The surface covered by the binder lay along a β-strand and an adjacent helix of the Asp23/Gls24 family envelope stress response protein from Streptosporangiales, and took in parts of the neighbouring loops. The binder was a 65-residue minibinder, and in each round a script applied a set of mutations to the working design, the best variant up to that point. All structures and outcomes described here were computed predictions, and none was measured in a laboratory.

Target sequence: MIADRALACRGVARLSGGPFGTVATYLPGQRLTGVSADERDVEIAIVATLDRPLPQTADEVRSAVADLAGDRPVHVRVDDIIVEGT

Starting binder sequence: SYPIPVSIKINGNILELEAIEEDGKSRLELLRFELKSKDEKKRKEFEKIRDKIKKDFEDFFKEKQ

Folding the sequences together gives this model.
């Protein structure tokens, strides 16, 4: 599943539904927040940590799901970040 | 591997960056930056995060090119 591959990437704390809760995939009896895929593209919304550079995290997420996306572009959006220390 | 098309939004504060990718070329554009913090300490923290993120993307694209 796309969601499982994204969550396995280092630097991804969790998936996010986007600013309007619209990034989601519907399955029988459940809703997967953070992945929206249609015939045009695949969109993945994450909450990332700052342990690693964000572009590196985003690129690894894109690469991890690329074969499931086929010819569709994969958009990775960082909706929030978790900052260690205050 | 091909440069990533990345849009980044940080909830509560707006930092939008877009890597514009067309076959054979990619570039980084800063689309929008808004800071909603009223606290001077929080403003400085977000500015540091903004600068780190911007530098990390610039470094990332240098490596890919």
């Amino acid at each position: 599943m796309i969601a499982d591959r994204a969550l396995a990437c280092r630097g991804v704390a969790r998936l996010s539904g986007g600013p309007f809760g619209t990034v989601a995939t519907y399955l029988p009896g459940q809703r997967l927040t953070g992945v929206s895929a249609d015939e045009r593209d695949v969109e993945i919304a994450i909450v990332a940590t700052l342990d690693r550079p964000l572009p590196q995290t985003a690129d690894e997420v894109r690469s991890a799901v690329a074969d499931l996306a086929g010819d569709r572009p994969v958009h990775v959006r960082v909706d929030d970040i978790i900052v260690e220390g205050t | 591997s091909y440069p990533i098309p990345v849009s980044i939004k940080i909830n509560g504060n707006i930092l939008e960056l877009e890597a514009i990718e067309e076959d054979g070329k990619s570039r980084l554009e800063l689309l929008r930056f808004e800071l909603k913090s009223k606290d001077e300490k929080k403003r400085k923290e977000f500015e540091k995060i903004r600068d780190k993120i911007k530098k990390d993307f610039e470094d990332f694209f240098k490596e890919k090119q």

Round 1 changed binder Asn11 to Arg in a loop and Phe60 to Tyr in the helix. The variant scored level with the starting design. Neither could be placed on the target with confidence, so there were no reliable contacts to compare, and the starting sequence remained the working design.

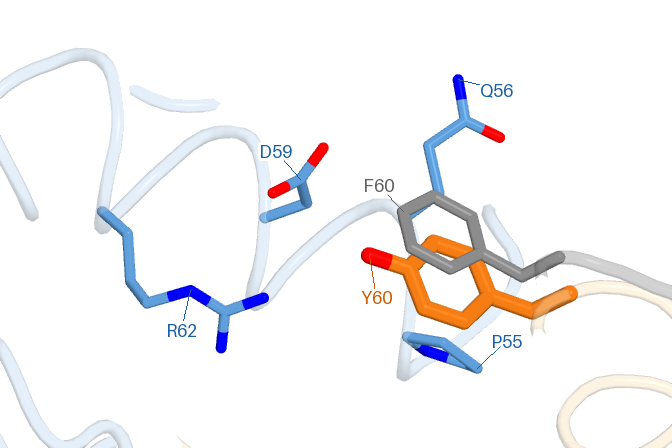
Binder Phe60 to Tyr, with the old side chain in gray, the new one in orange, and target Pro55, Gln56, Asp59 and Arg62 in blue. Here and below, any dashes link polar atoms that lie close in one sampled model; only those that persist from model to model count as bonds in the text.

Round 2 combined Ile8 to Val in the first strand with Lys64 to Arg in the helix, and the score was essentially unchanged. Both mutations preserved the character of the side chain, one aliphatic and one basic. The binding mode stayed uncertain, and neither was kept.

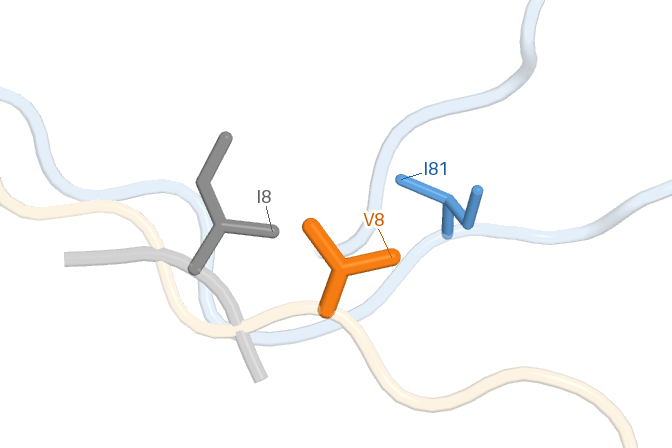
Ile8 to Val beside target Ile81, with the old binder laid onto the new pose.

Round 3 introduced Tyr2 to Phe and Pro5 to Tyr in the first strand, with Arg50 to Tyr in the helix. This variant was far superior by the score and became the working design. The binder now took up a defined position, in which the backbone of Tyr5 hydrogen-bonded to the backbone of target Val76 and Val78 and the residue rested against target Arg77. Phe2 and Tyr50 made no consistent contact with the target.

Proline has no amide hydrogen to donate and fits poorly into a regular β-strand, so its removal plausibly allowed the binder's first strand to pair with the target's strand. That remained an inference, because the three mutations were made together.

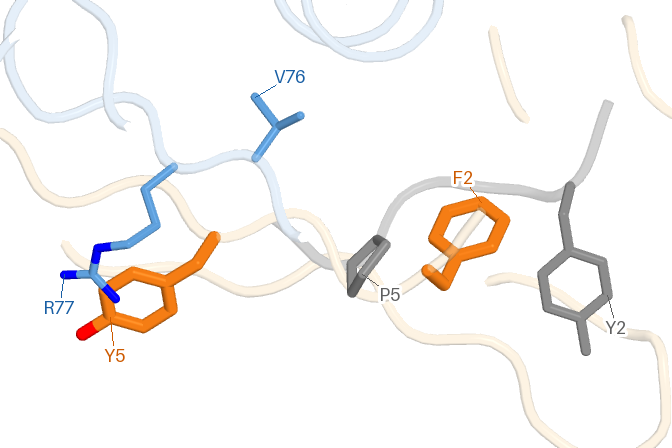
Pro5 to Tyr and Tyr2 to Phe with target Val76 and Arg77, the old binder superimposed on the new pose.

Round 4 changed Pro3 to Glu in the first strand and Ala19 to Tyr in the second. The pair was expected to enhance affinity greatly, and both were carried forward. Pro3 had only grazed target His75 and Val76. Glu3 formed backbone hydrogen bonds with target Val74 and Val76, and it also lay against target His75 and hydrogen-bonded to it. Nearby, binder Ser1 gained a backbone bond to target Val74, and Phe2 settled onto target Ala58 and Asp59, while Phe60 lost contact with target Gln56.

Removing another proline appeared to extend the strand pairing to the binder's N-terminus. Tyr19 had no stable contact with the target, although an effect on the binder's own fold could not be excluded.

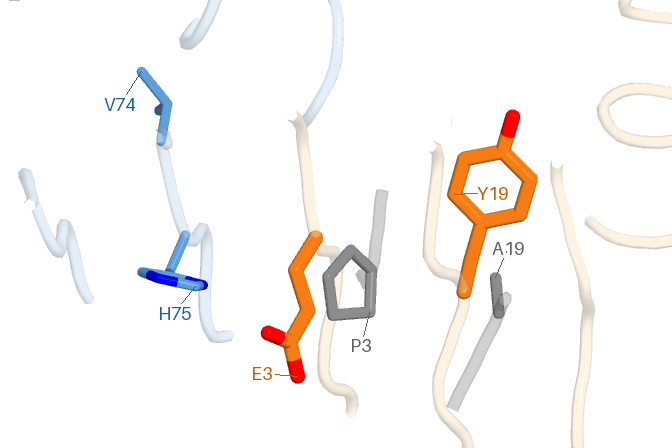
Pro3 to Glu and Ala19 to Tyr, shown with target Val74 and His75.

In round 5, Ser1 to Val at the N-terminus and Ile49 to Leu in the helix scored below the working design and were discarded. Val1 kept the backbone bond to target Val74 and added contact with target Pro73. Leu49 met target Leu50 and Ile81, as isoleucine had, but binder Ile53 no longer reached target Leu50. The different branching of leucine may have disturbed the fit of the helix on this nonpolar patch.

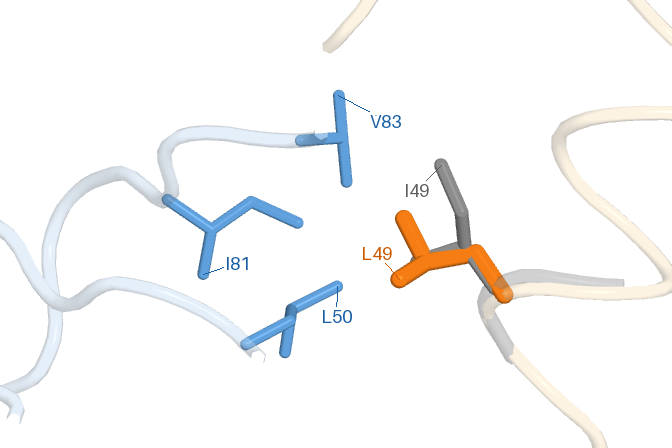
Ile49 to Leu among target Leu50, Ile81 and Val83.

Round 6 changed Phe2 to Arg and Ile4 to Val, both in the first strand, and the result was far inferior by the score. Phe2 had covered target Ala58, Asp59 and Arg62. Arg2 formed a salt bridge with target Asp59 but also brought its positive charge close to target Arg62. The shorter Val4 retained target Ala58 and lost target Pro55. The backbone bonds from Ser1 and Glu3 to target Val74 disappeared, as did the bond from Glu3 to target His75, suggesting that poorer packing on the target helix loosened the end of the binder strand.

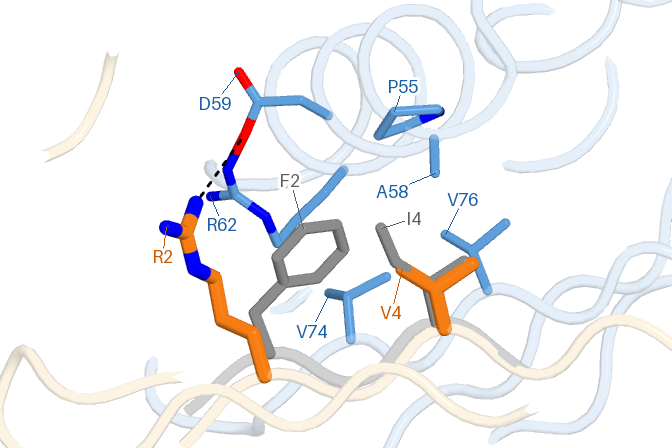
Phe2 to Arg and Ile4 to Val with target Pro55, Ala58, Asp59 and Arg62.

Round 7 paired Val6 to Phe in the first strand with Phe57 to Tyr in the helix, and was expected to reduce affinity sharply. Val6 had contacted target Leu54 and Val78, and Phe57 had contacted target Leu54 and Pro55. The variant had no reliable placement. A bulky ring at position 6 may have overfilled this hydrophobic site, or the new hydroxyl at position 57 may have been costly to bury.

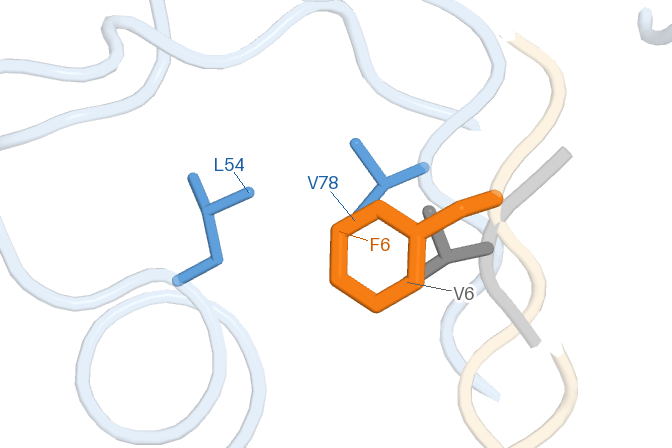
Val6 to Phe beside target Leu54 and Val78.

In round 8, Ile4 to Arg in the first strand and Ile49 to Val in the helix scored far below the working design. Ile4 had rested on target Pro55 and Ala58, and Ile49 on target Leu50 and Ile81, whereas the new complex could not be modelled with confidence. Placing a charge on one nonpolar patch while shortening the side chain on another was a likely cause, though the two effects could not be separated.

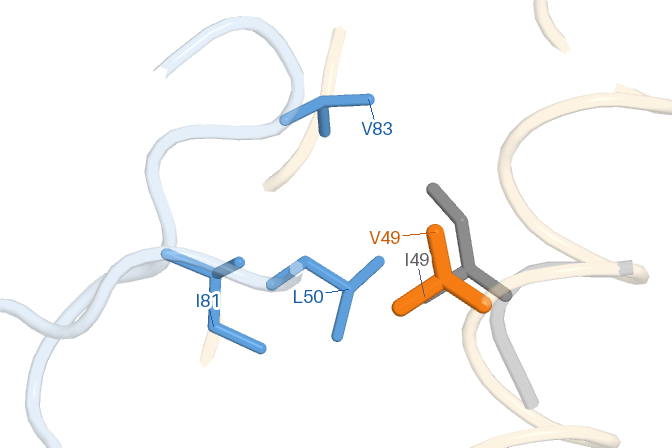
Ile49 to Val with target Leu50, Ile81 and Val83.

Round 9 combined Val6 to Gln in the first strand with Asp56 to Glu and Phe60 to Lys in the helix. By the score, it was far inferior, and the defined binding mode was lost. In the working design, Val6 sat on target Leu54 and Val78, Asp56 on target Pro53 and Pro55, and Phe60 on target Pro55 and Asp59. Polar glutamine and charged lysine were probably poor substitutes on such a largely nonpolar surface.

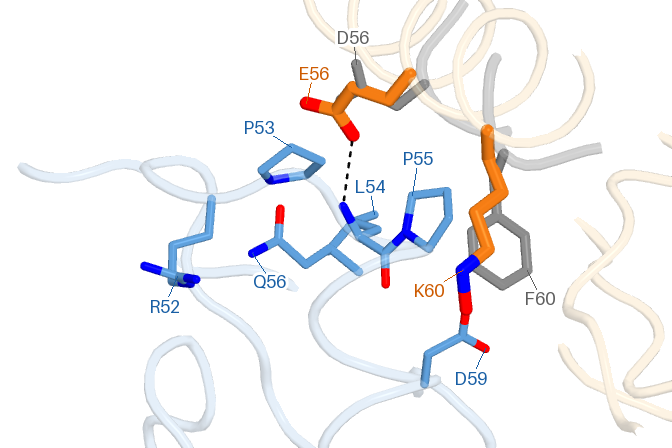
Asp56 to Glu and Phe60 to Lys with target Pro53, Leu54, Pro55 and Asp59.

Round 10 changed Phe2 to Ala, Asp56 to Glu and Phe60 to Leu, a set expected to reduce affinity. Ala2 reached only target Arg62, and Leu60 only target Pro55. Glu56 kept the contacts of aspartate and added a hydrogen bond to the backbone of target Leu54, while binder Lys52 gained one to the backbone of target Leu50. Glu3 now bonded to target His75 through its backbone, but the pairing with target Val74 was lost. The new polar contacts apparently did not make up for the missing aromatic rings.

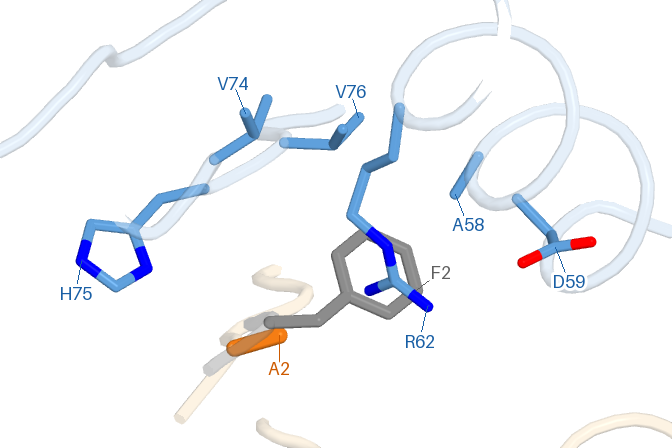
Phe2 to Ala with target Ala58, Asp59, Arg62 and Val74.

Round 11 placed Phe2 to Tyr, Glu3 to Lys and Ile8 to Leu in the first strand. The variant scored about the same as the working design and was not adopted. Tyr2 contacted only target Arg62. Lys3 kept the backbone bond to target Val76 and still engaged target His75, but the pairing with target Val74 was lost, along with the contact between Ile4 and target Pro55. Leu8 touched target Asp80 as well as target Ile81. That gain may have offset the losses, but the contacts did not clearly explain the tie.

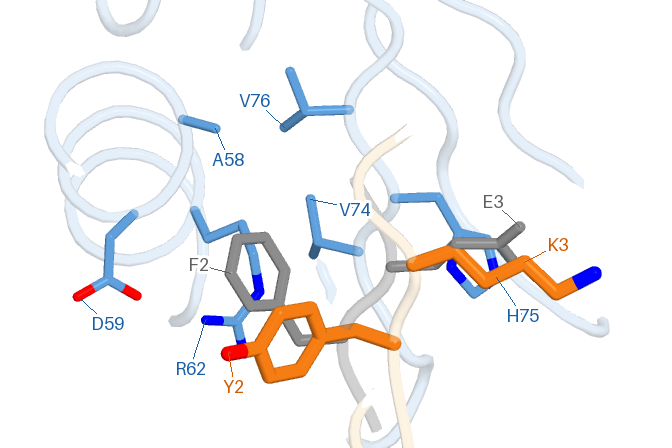
Phe2 to Tyr and Glu3 to Lys with target Arg62, Val74, His75 and Val76.

Round 12 combined Phe2 to Asn and Glu3 to Lys with Leu28 to Phe in the third strand, and was inferior by the score. Asn2 touched target Arg62 and hydrogen-bonded to the backbone of target Val74, but gave up target Ala58 and Asp59. Lys3 retained target His75 and Val76, although neither it nor Ser1 paired with target Val74. Position 28 made no steady contact before or after. Since Lys3 had been tolerated in round 11, the loss of the ring at position 2 was a likelier cause.

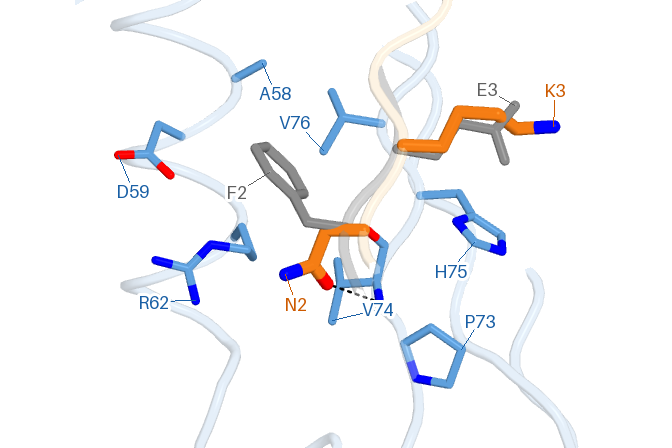
Phe2 to Asn and Glu3 to Lys with target Ala58, Asp59, Arg62, Val74 and His75.

In round 13, Ser7 to Tyr in the first strand and Phe57 to Ile in the helix scored far below the working design. Tyr7 preserved serine's backbone bond to target Val78. Ile57 kept target Pro55 but lost target Leu54, binder Ile53 left target Leu50, and the pairing with target Val74 opened, while Phe60 gained target Gln56. These scattered changes suggested that the binder had shifted, possibly because isoleucine could not fill the space left by the ring.

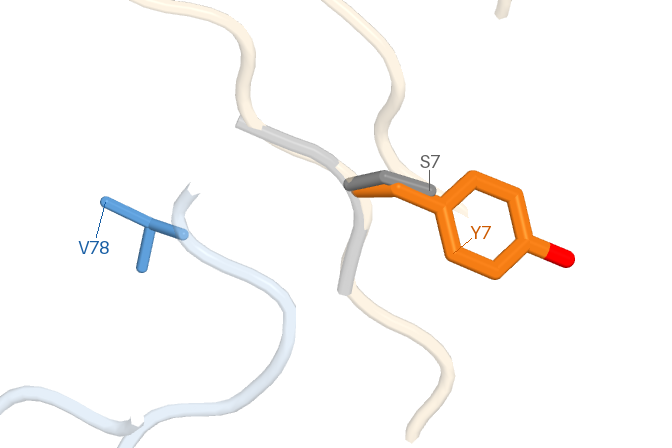
Ser7 to Tyr beside target Val78.

Round 14 changed Glu3 to Gln and Tyr5 to Glu in the first strand and Asp56 to Val in the helix. A large reduction in affinity was predicted. The original residues had supplied much of the strand pairing, as well as contacts with target His75, Arg77, Pro53 and Pro55. Glu5 might have seemed a natural partner for target Arg77, but the variant could not be positioned reliably, and the responsible mutation was not identifiable.

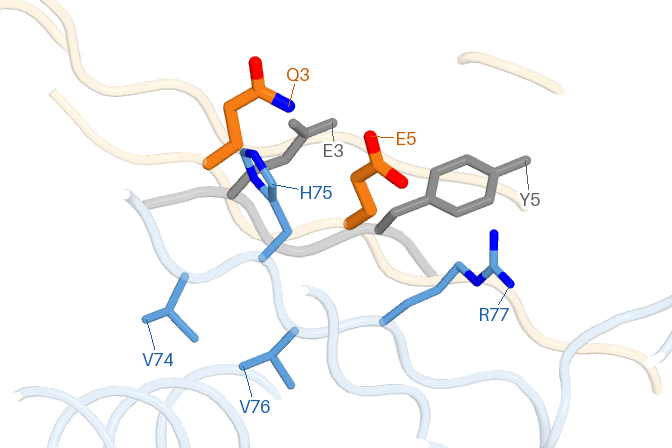
Glu3 to Gln and Tyr5 to Glu along target Val74, His75, Val76 and Arg77.

Round 15 introduced Phe2 to Gly, Tyr5 to Asp and Phe60 to Tyr, which together scored below the working design. Asp5 kept the backbone bonds of Tyr5 and its contact with target Arg77, so that pairing did not require a ring. Tyr60 added hydrogen bonds to target Asp59 and Arg62, Lys64 formed a salt bridge with target Asp59, and Ile4 reached target Arg62. However, Gly2 only brushed the target, and Glu3 lost its bond to target Val74 and held target His75 through its backbone alone. The N-terminal losses seemed to outweigh the gains.

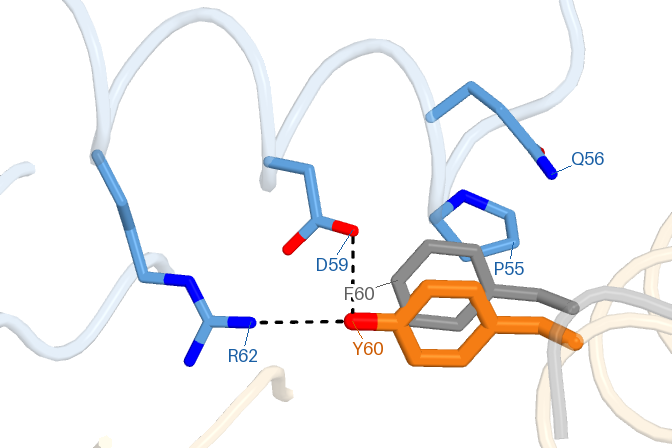
Phe60 to Tyr with target Pro55, Gln56, Asp59 and Arg62.

In round 16, Phe2 to Asp with Glu3 to Leu was far inferior by the score. Asp2 traded target Ala58 and Asp59 for a salt bridge with target Arg62 and a hydrogen bond to the backbone of target Val74, and Lys64 paired with target Asp59. Leu3 kept the backbone bond to target Val76 but no longer hydrogen-bonded to target His75. Strand pairing at target Val74 was lost, Ile4 left target Pro55, and Ile49 left target Ile81. Charge pairs again appeared unable to replace packing.

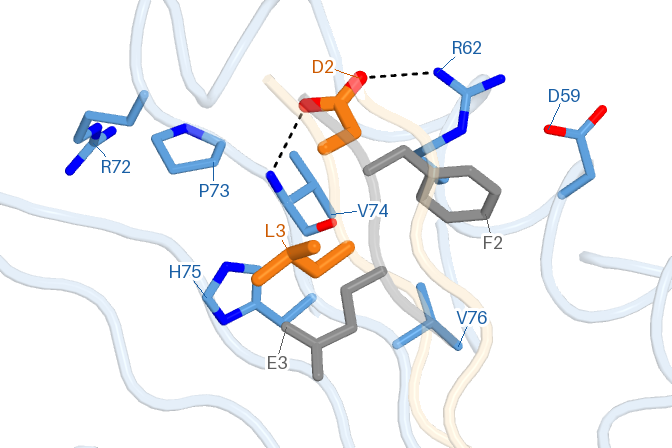
Phe2 to Asp and Glu3 to Leu with target Asp59, Arg62, Val74 and His75.

Round 17 combined Phe2 to Asn and Glu3 to Lys with Lys42 to Tyr in the helix, and was expected to reduce affinity. Asn2 and Lys3 behaved as in round 12, Ser1 again lost target Val74, and Ile4 also lost target Pro55. Neither residue at position 42 engaged the target consistently. The same outcome with a different third mutation pointed to the shared pair, and most plausibly to Asn2.

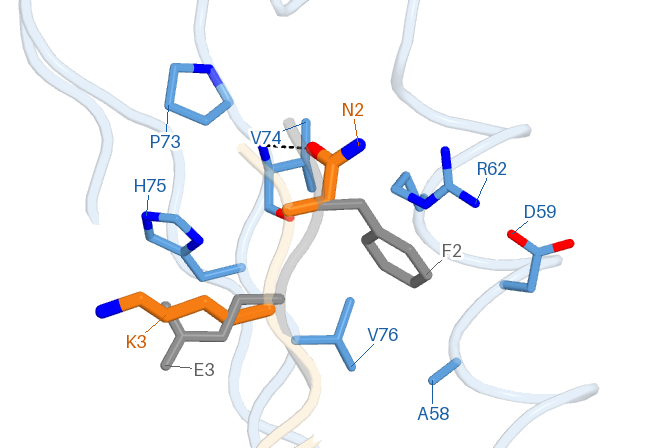
Phe2 to Asn and Glu3 to Lys with target Arg62, Pro73, Val74, His75 and Val76.

The best design overall was the one from round 4, which carried Tyr2 to Phe, Pro3 to Glu, Pro5 to Tyr, Ala19 to Tyr and Arg50 to Tyr. It scored far above the starting design, and its interface was predicted with confidence.

Final binder sequence: SFEIYVSIKINGNILELEYIEEDGKSRLELLRFELKSKDEKKRKEFEKIYDKIKKDFEDFFKEKQ

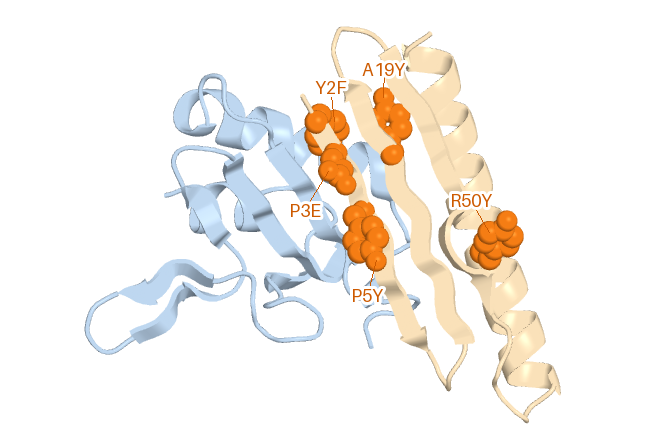
The whole final complex, with the target in pale blue, the binder in pale orange, and side chains that differ from the start as orange spheres.

The predictions favored a binder strand whose backbone, at positions 1, 3, 5 and 7, paired with target Val74, Val76 and Val78, with no proline at position 3 or 5. Between these positions, they favored an aromatic ring at position 2 beside the target helix, isoleucine at 4 against target Pro55 and Ala58, and a compact nonpolar valine at 6 against target Leu54 and Val78. Aliphatic residues at 8 and 10 covered target Ile81. On the binder helix, the preferred arrangement placed Ile49 and Ile53 on the patch formed by target Leu50, Leu54 and Ile81, with Asp56, Phe57 and Phe60 around target Pro55.

Because mutations always came in groups, these single-position preferences were inferred. The predictions disfavored variants with a small or charged residue at position 2, a shorter or charged one at 4, a bulky or polar one at 6, or replacements for Ile49 or Phe57. They also favored keeping strand pairing and close nonpolar packing over gaining salt bridges or side-chain hydrogen bonds at their expense.